# Fitting a nanobody to a bacterial DUF2007 domain-containing protein

This site on a bacterial DUF2007 domain-containing protein mixes nonpolar helical surface with charged side chains. Covering nonpolar groups is generally favorable, but stripping water from a charge is costly unless a partner replaces it.

Target sequence: MAELVRTNDPVAISVVEGLLTSAEIPYEVADRNMSVLDGLIEVIKVRILVPDERAADARELMAEAELGDWLSG

Starting nanobody (VHH) sequence: EVQLVESGGGLVKPGGSLRLSCAASGFISSFKQAAWFRQAPGKEREFVSAILRGGITFYARSVKGRFTISRDNAKNSLYLQMNSLRAEDTAVYYCAASNTSLKSFVYGDADYWGQGTLVTVSS

Co-folded model of the target and the binder:
Amino acid sequence: MAELVRTNDPVAISVVEGLLTSAEIPYEVADRNMSVLDGLIEVIKVRILVPDERAADARELMAEAELGDWLSG
Amino acid sequence: EVQLVESGGGLVKPGGSLRLSCAASGFISSFKQAAWFRQAPGKEREFVSAILRGGITFYARSVKGRFTISRDNAKNSLYLQMNSLRAEDTAVYYCAASNTSLKSFVYGDADYWGQGTLVTVSS
């Protein structure tokens, strides 16, 4: 799994999830419970992860949507 | 100047369906993106769904799998098919179109807005 996006912004998470879903790219959302349940550790951001073999496709999709500055790397 | 006019709102029971329409006075295909937003009483307006000029669609997590956005360029119209409606979907639904960045657009920075159509989901 490769990290595509790291953010606690719920709008950004929803847009990226919607984008990946529309392109039929499977993904996982990691650390969501850490950012909600551990109120003292708000610097732990939610991560959106995609399969390594789909990472290039996902990054290209983000760039085509002009969301490249949301990418982790 | 472009005018957007929403229609199709109404009262529906939970589990029901509605189809919203947004008629544009100009070429809706000339915009980078078009979208539906909604505002529930006492809440801020929120992103629901968008479609890009190239056909890519997005959905907010709360409506994914239940709502479908579509565009008919020949009729200059944007649609939102809403299935499996819930009480929390009750809101005024707004059509929007823009050439702003997608990033700013999903936070409500749009060039043109409709006046809205009310959807009420209640038993």

Every structure and binding outcome here comes from computational prediction, not measurement. Numbering is sequential along each chain rather than by an antibody scheme. Each step makes one or more swaps in the parent, the best design so far.

## CDR2 and CDR3 across the helical face

Q: Binder T57 makes a backbone hydrogen bond with target S22. What does T57D do?

A: Predicted binding is about the same, and the parent stays. D57 only grazes target G18 and S22, suggesting that the hydrogen bond contributes little.

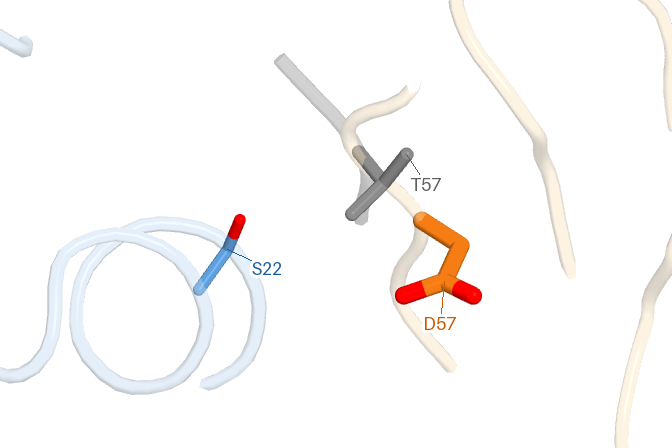
T57D beside target S22, with the old side chain gray, the new one orange and the target blue. Dashes in these pictures mark polar contacts in a single prediction; the description keeps to bonds found in a majority of the models.

Q: Binder F58 rests on target V15, G18 and L19. How does F58N fare?

A: It is predicted to bind worse. No reliable pose emerges, but a small polar amide probably suits this nonpolar patch poorly.

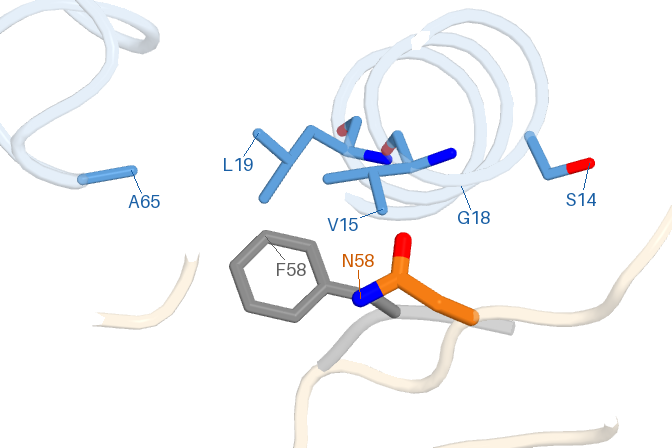
F58N with target V15, G18 and L19.

Q: Binder L52 grazes target A65, binder K103 forms a salt bridge with target D69 and touches W70, and binder Y107 contacts target D9 and V11, hydrogen-bonding to the former. What follows from L52I, K103L and Y107F together?

A: The variant is predicted to bind more weakly. Its placement is uncertain. Losing both the charge and the hydroxyl may matter, but no swap is isolated.

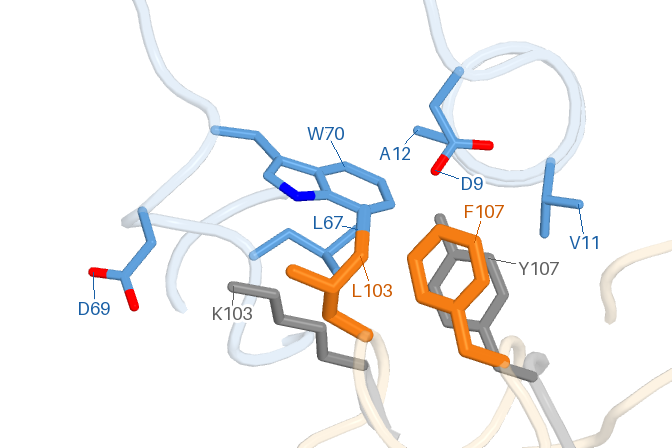
Y107F and K103L with target D9, V11, D69 and W70.

Q: What if F58I replaces the binder's ring over target V15, G18 and L19?

A: This design is predicted to bind better and becomes the parent. I58 keeps the V15 contact, while binder L102 loses target L67. A compact, branched hydrocarbon may fit better than a ring.

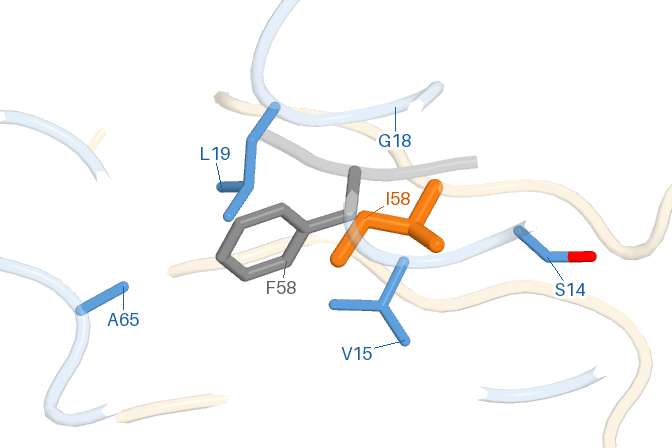
F58I with target V15, G18 and L19.

Q: Binder I56 touches target L19 and S22, binder V106 covers target V11 and V15, and binder Y107 meets target D9 and V11. How do I56L, V106T and Y107L perform together?

A: They are predicted to make the design bind worse. The pose shifts: L56 skims target L19 and L61, T106 meets target V11 and W70, and L107 has no stable contact. The lost hydrogen bond to D9 is one possible cause among several.

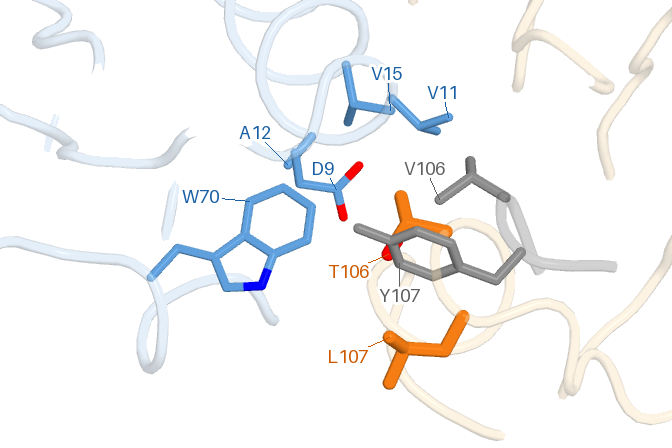
V106T and Y107L with target D9, V11, V15 and W70.

## Along CDR3

Q: Binder L102 lies against target V15. What is the effect of L102Y?

A: The nanobody is predicted to bind far more weakly. It cannot be placed reliably, perhaps because tyrosine is too bulky or polar here.

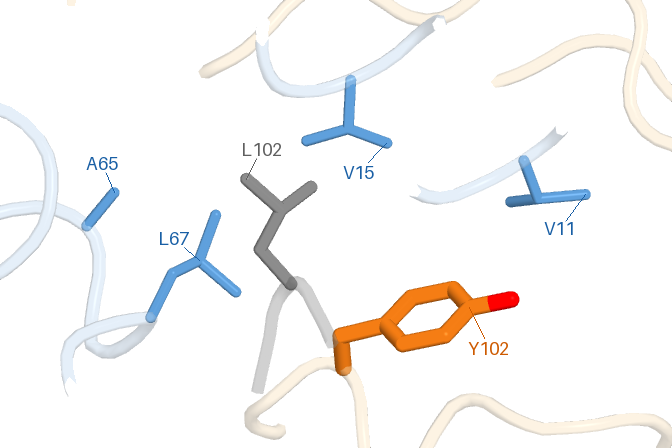
L102Y laid onto the parent's pose, with target V11, V15, A65 and L67.

Q: Binder S104 has no consistent target contact. What happens with S104Y?

A: The variant is predicted to bind more tightly, and the swap is kept. Y104 also lacks a consistent contact, so the contacts leave this gain unexplained.

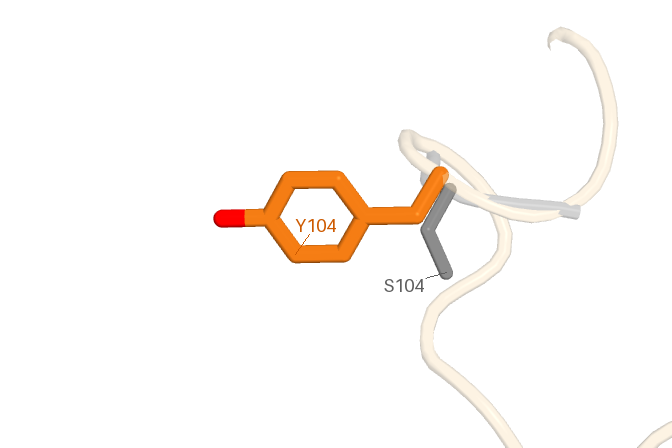
S104Y, with no target residue near enough to draw.

Q: Binder V106 sits on target V11 and V15. How does V106P compare?

A: It is predicted to bind far worse. No dependable pose results. Proline restricts the backbone and removes its amide hydrogen, which may distort this loop.

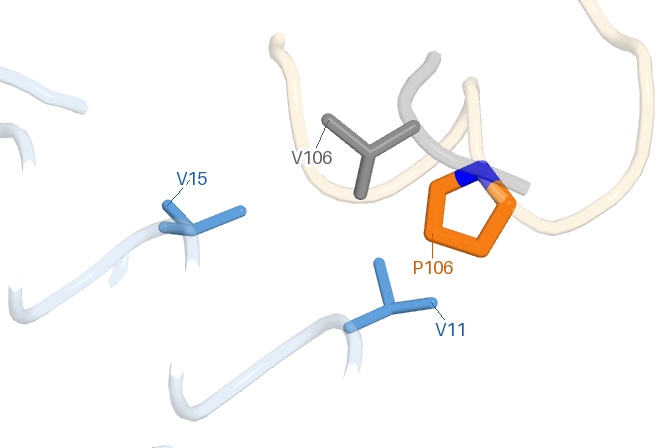
V106P laid onto the parent's pose, with target V11 and V15.

Q: What about V106W, at the same contact with target V11 and V15?

A: This design is also predicted to bind far worse. W106 reaches target V15, L67 and W70 in a shifted pose. Binder I56 loses target L19 and S22, and binder I58 moves from target V15 to G18 and L19. The large ring probably forces a poorer overall fit.

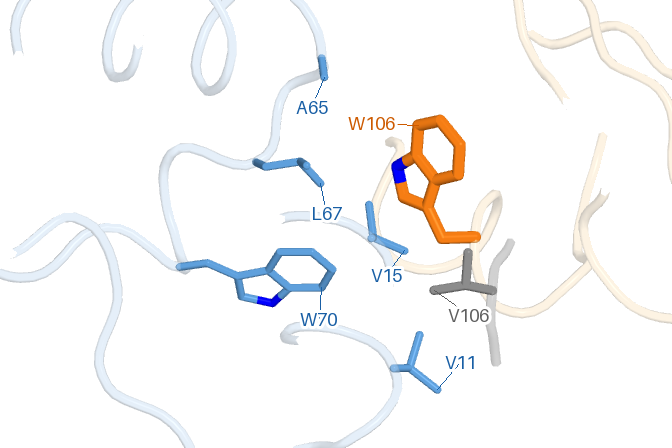
V106W with target V11, V15, L67 and W70.

## Around target V15 and the acidic loop

Q: Binder I58 touches target V15, binder S101 grazes target E66, and binder Y107 engages target D9 and V11. What do I58Y, S101Y and Y107A do together?

A: The combination is predicted to bind much more weakly. Its pose is unresolved. Added bulk or the loss of Y107's contacts could be responsible.

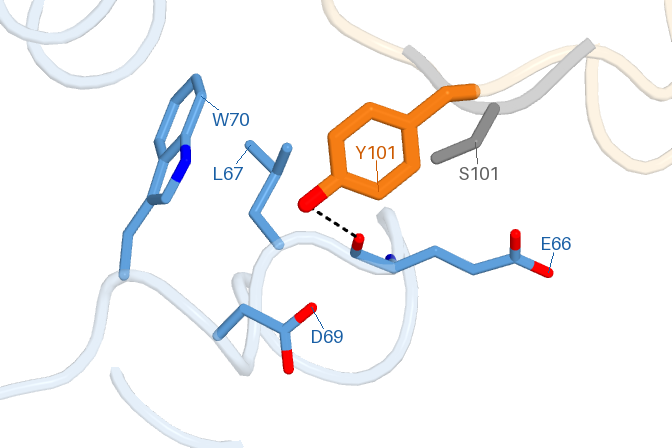
S101Y with target E66, L67, D69 and W70.

Q: Binder L102 contacts target V15. How does L102I fare?

A: It is predicted to bind about as well, and the parent keeps leucine. I102 touches target L67 instead, suggesting that an aliphatic side chain of equal size is tolerated.

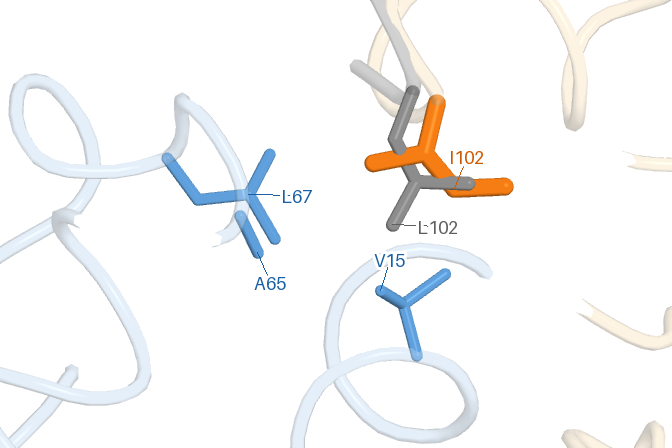
L102I with target V15, A65 and L67.

Q: Binder T57 now skims target G18 and S22, binder I58 touches target V15, and binder V106 covers target V11 and V15. What comes of T57S, I58W and V106Y?

A: The result is predicted to bind far worse. No trustworthy pose is found. Two large rings may crowd V15, though this step cannot separate the swaps.

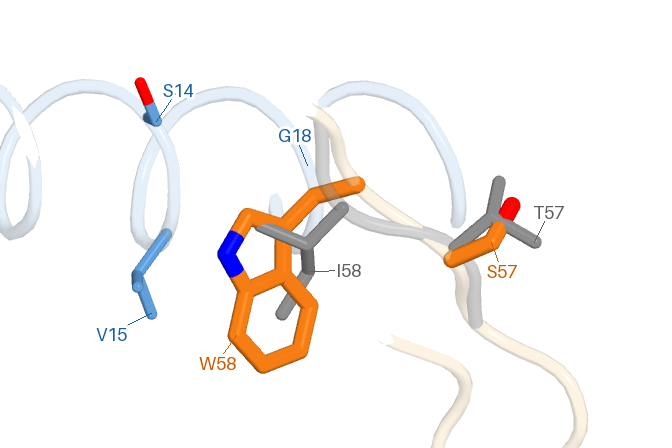
I58W and T57S laid onto the parent's pose, with target S14, V15 and G18.

Q: Binder K103 pairs with target D69 and lies along L67 and W70. What does K103L do alone?

A: The variant is predicted to bind far more weakly. L103 still touches L67 and W70, which points to the missing salt bridge as the likely cause. Elsewhere, binder L102 loses target V15, and the backbone hydrogen bond with target S14 passes from binder Y59 to R61.

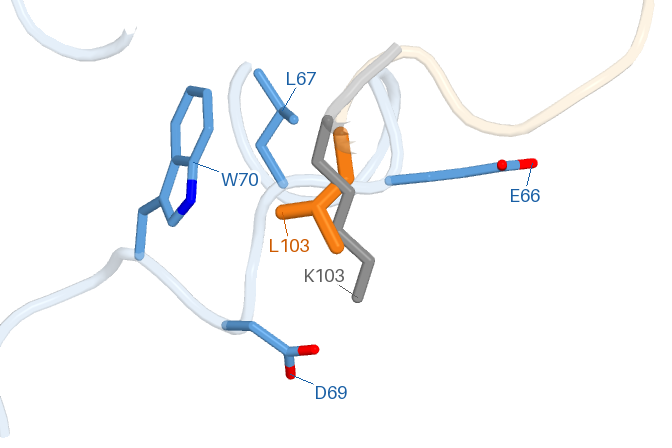
K103L with target L67, D69 and W70.

## CDR2 beside the helix

Q: Binder Y59 makes a backbone hydrogen bond with target S14. What is the effect of Y59N?

A: The design is predicted to bind worse. N59 only brushes S14, and binder R61 takes over the bond. Tyrosine may help position this stretch of backbone.

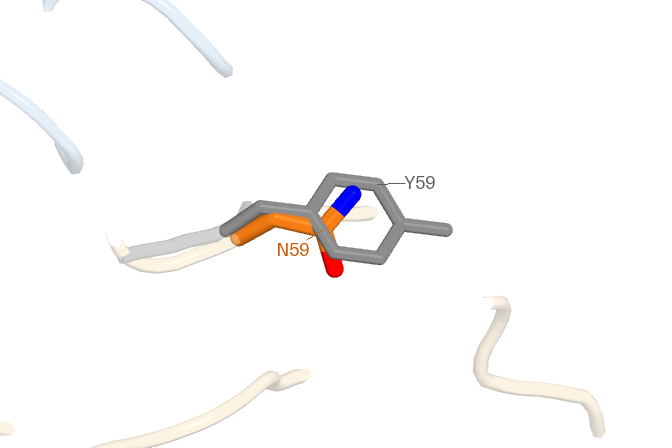
Y59N, with no target residue close enough to show.

Q: Binder I58 rests on target V15. How does I58F fare in this parent?

A: It is predicted to bind more weakly. F58 again covers target V15, G18 and L19, but binder L102 loses V15. In line with the earlier comparison, fit seems to count for more than reach.

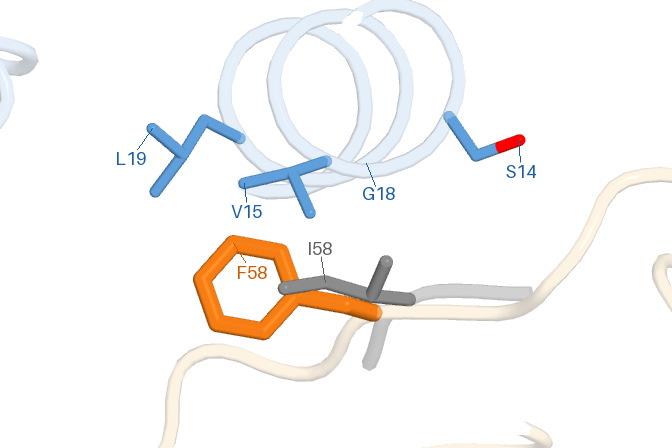
I58F with target S14, V15, G18 and L19.

Q: Binder I56 leans on target L19 and S22. What happens with I56P?

A: The nanobody is predicted to bind better and becomes the parent. P56 retains the S22 contact. Its ring may steady a useful CDR2 shape, although the contacts alone do not explain the gain.

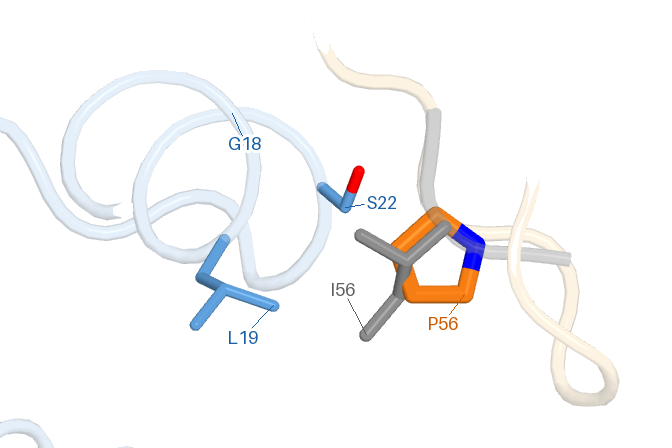
I56P with target G18, L19 and S22.

## CDR3 and CDR1

Q: With P56 in place, binder L102 still touches target V15. What does L102Y do now?

A: Again, the variant is predicted to bind far worse. It has no reliable pose, consistent with a space that suits aliphatic side chains better than tyrosine.

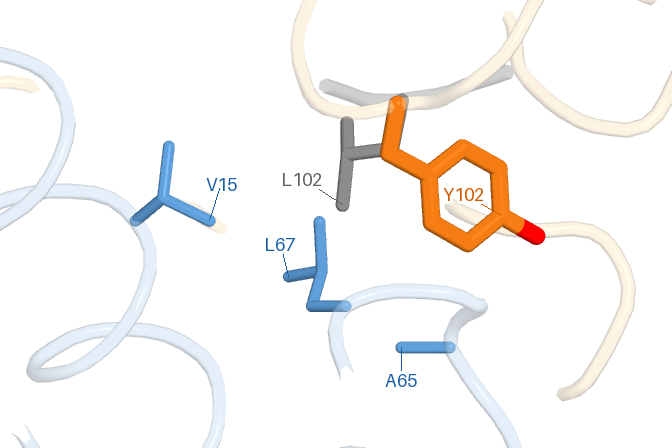
L102Y with target V15, A65 and L67.

Q: Binder A34 and S98 lack stable target contacts, and binder S101 grazes target E66. How do A34L, S98G and S101A perform together?

A: The design is predicted to bind more tightly, and all three swaps are kept. L34 and G98 gain no stable contact, A101 still grazes E66, and binder K32 loses its salt bridge with E66. The contacts do not explain the gain. Internal packing or loop shape might, but no single swap can be credited.

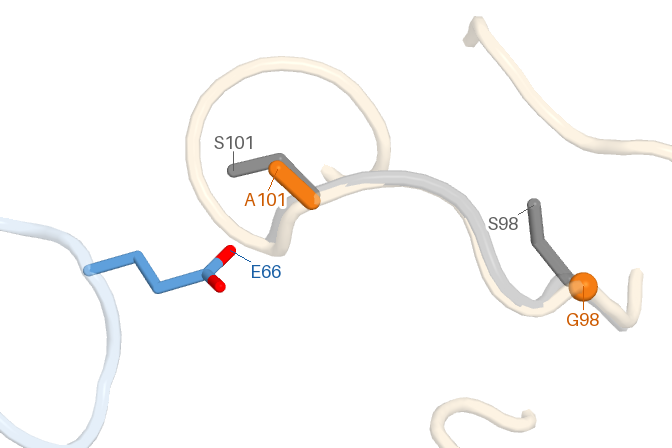
S101A and S98G with target E66.

## The whole interface

The best design carries A34L, I56P, F58I, S98G, S101A and S104Y. It is predicted to bind far better than the start, with a confidently modelled interface.

Final sequence: EVQLVESGGGLVKPGGSLRLSCAASGFISSFKQLAWFRQAPGKEREFVSAILRGGPTIYARSVKGRFTISRDNAKNSLYLQMNSLRAEDTAVYYCAAGNTALKYFVYGDADYWGQGTLVTVSS

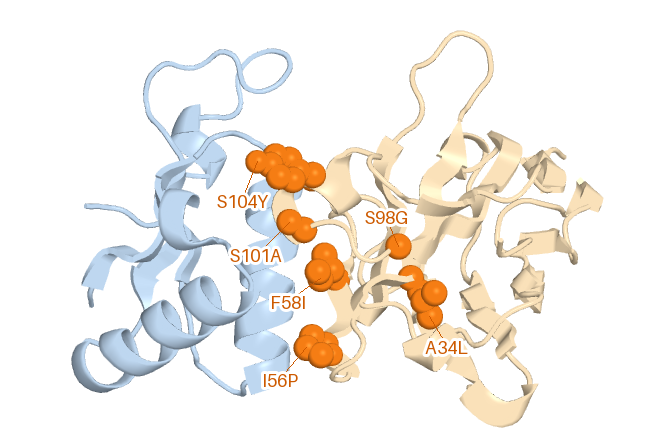
The final complex, with the target pale blue, the binder pale orange and side chains that differ from the start as orange spheres.

The predictions favor compact aliphatic side chains around target V15: isoleucine at binder position 58, leucine or isoleucine at 102, and valine at 106, which also joins binder F47 on target V11. Nearby, they favor binder P56, touching target L19 and S22 in the final model, and binder Y59, with its backbone hydrogen bond to target S14.

They also favor lysine at binder position 103, paired with target D69. Binder Y107 hydrogen-bonds to target D9 and seems worth keeping, though it is never swapped alone. Swaps without firm target contacts can help too.

The predictions argue against aromatic rings at binder positions 58, 102 and 106, asparagine at 58 or 59, proline at 106, and removing the positive charge at 103.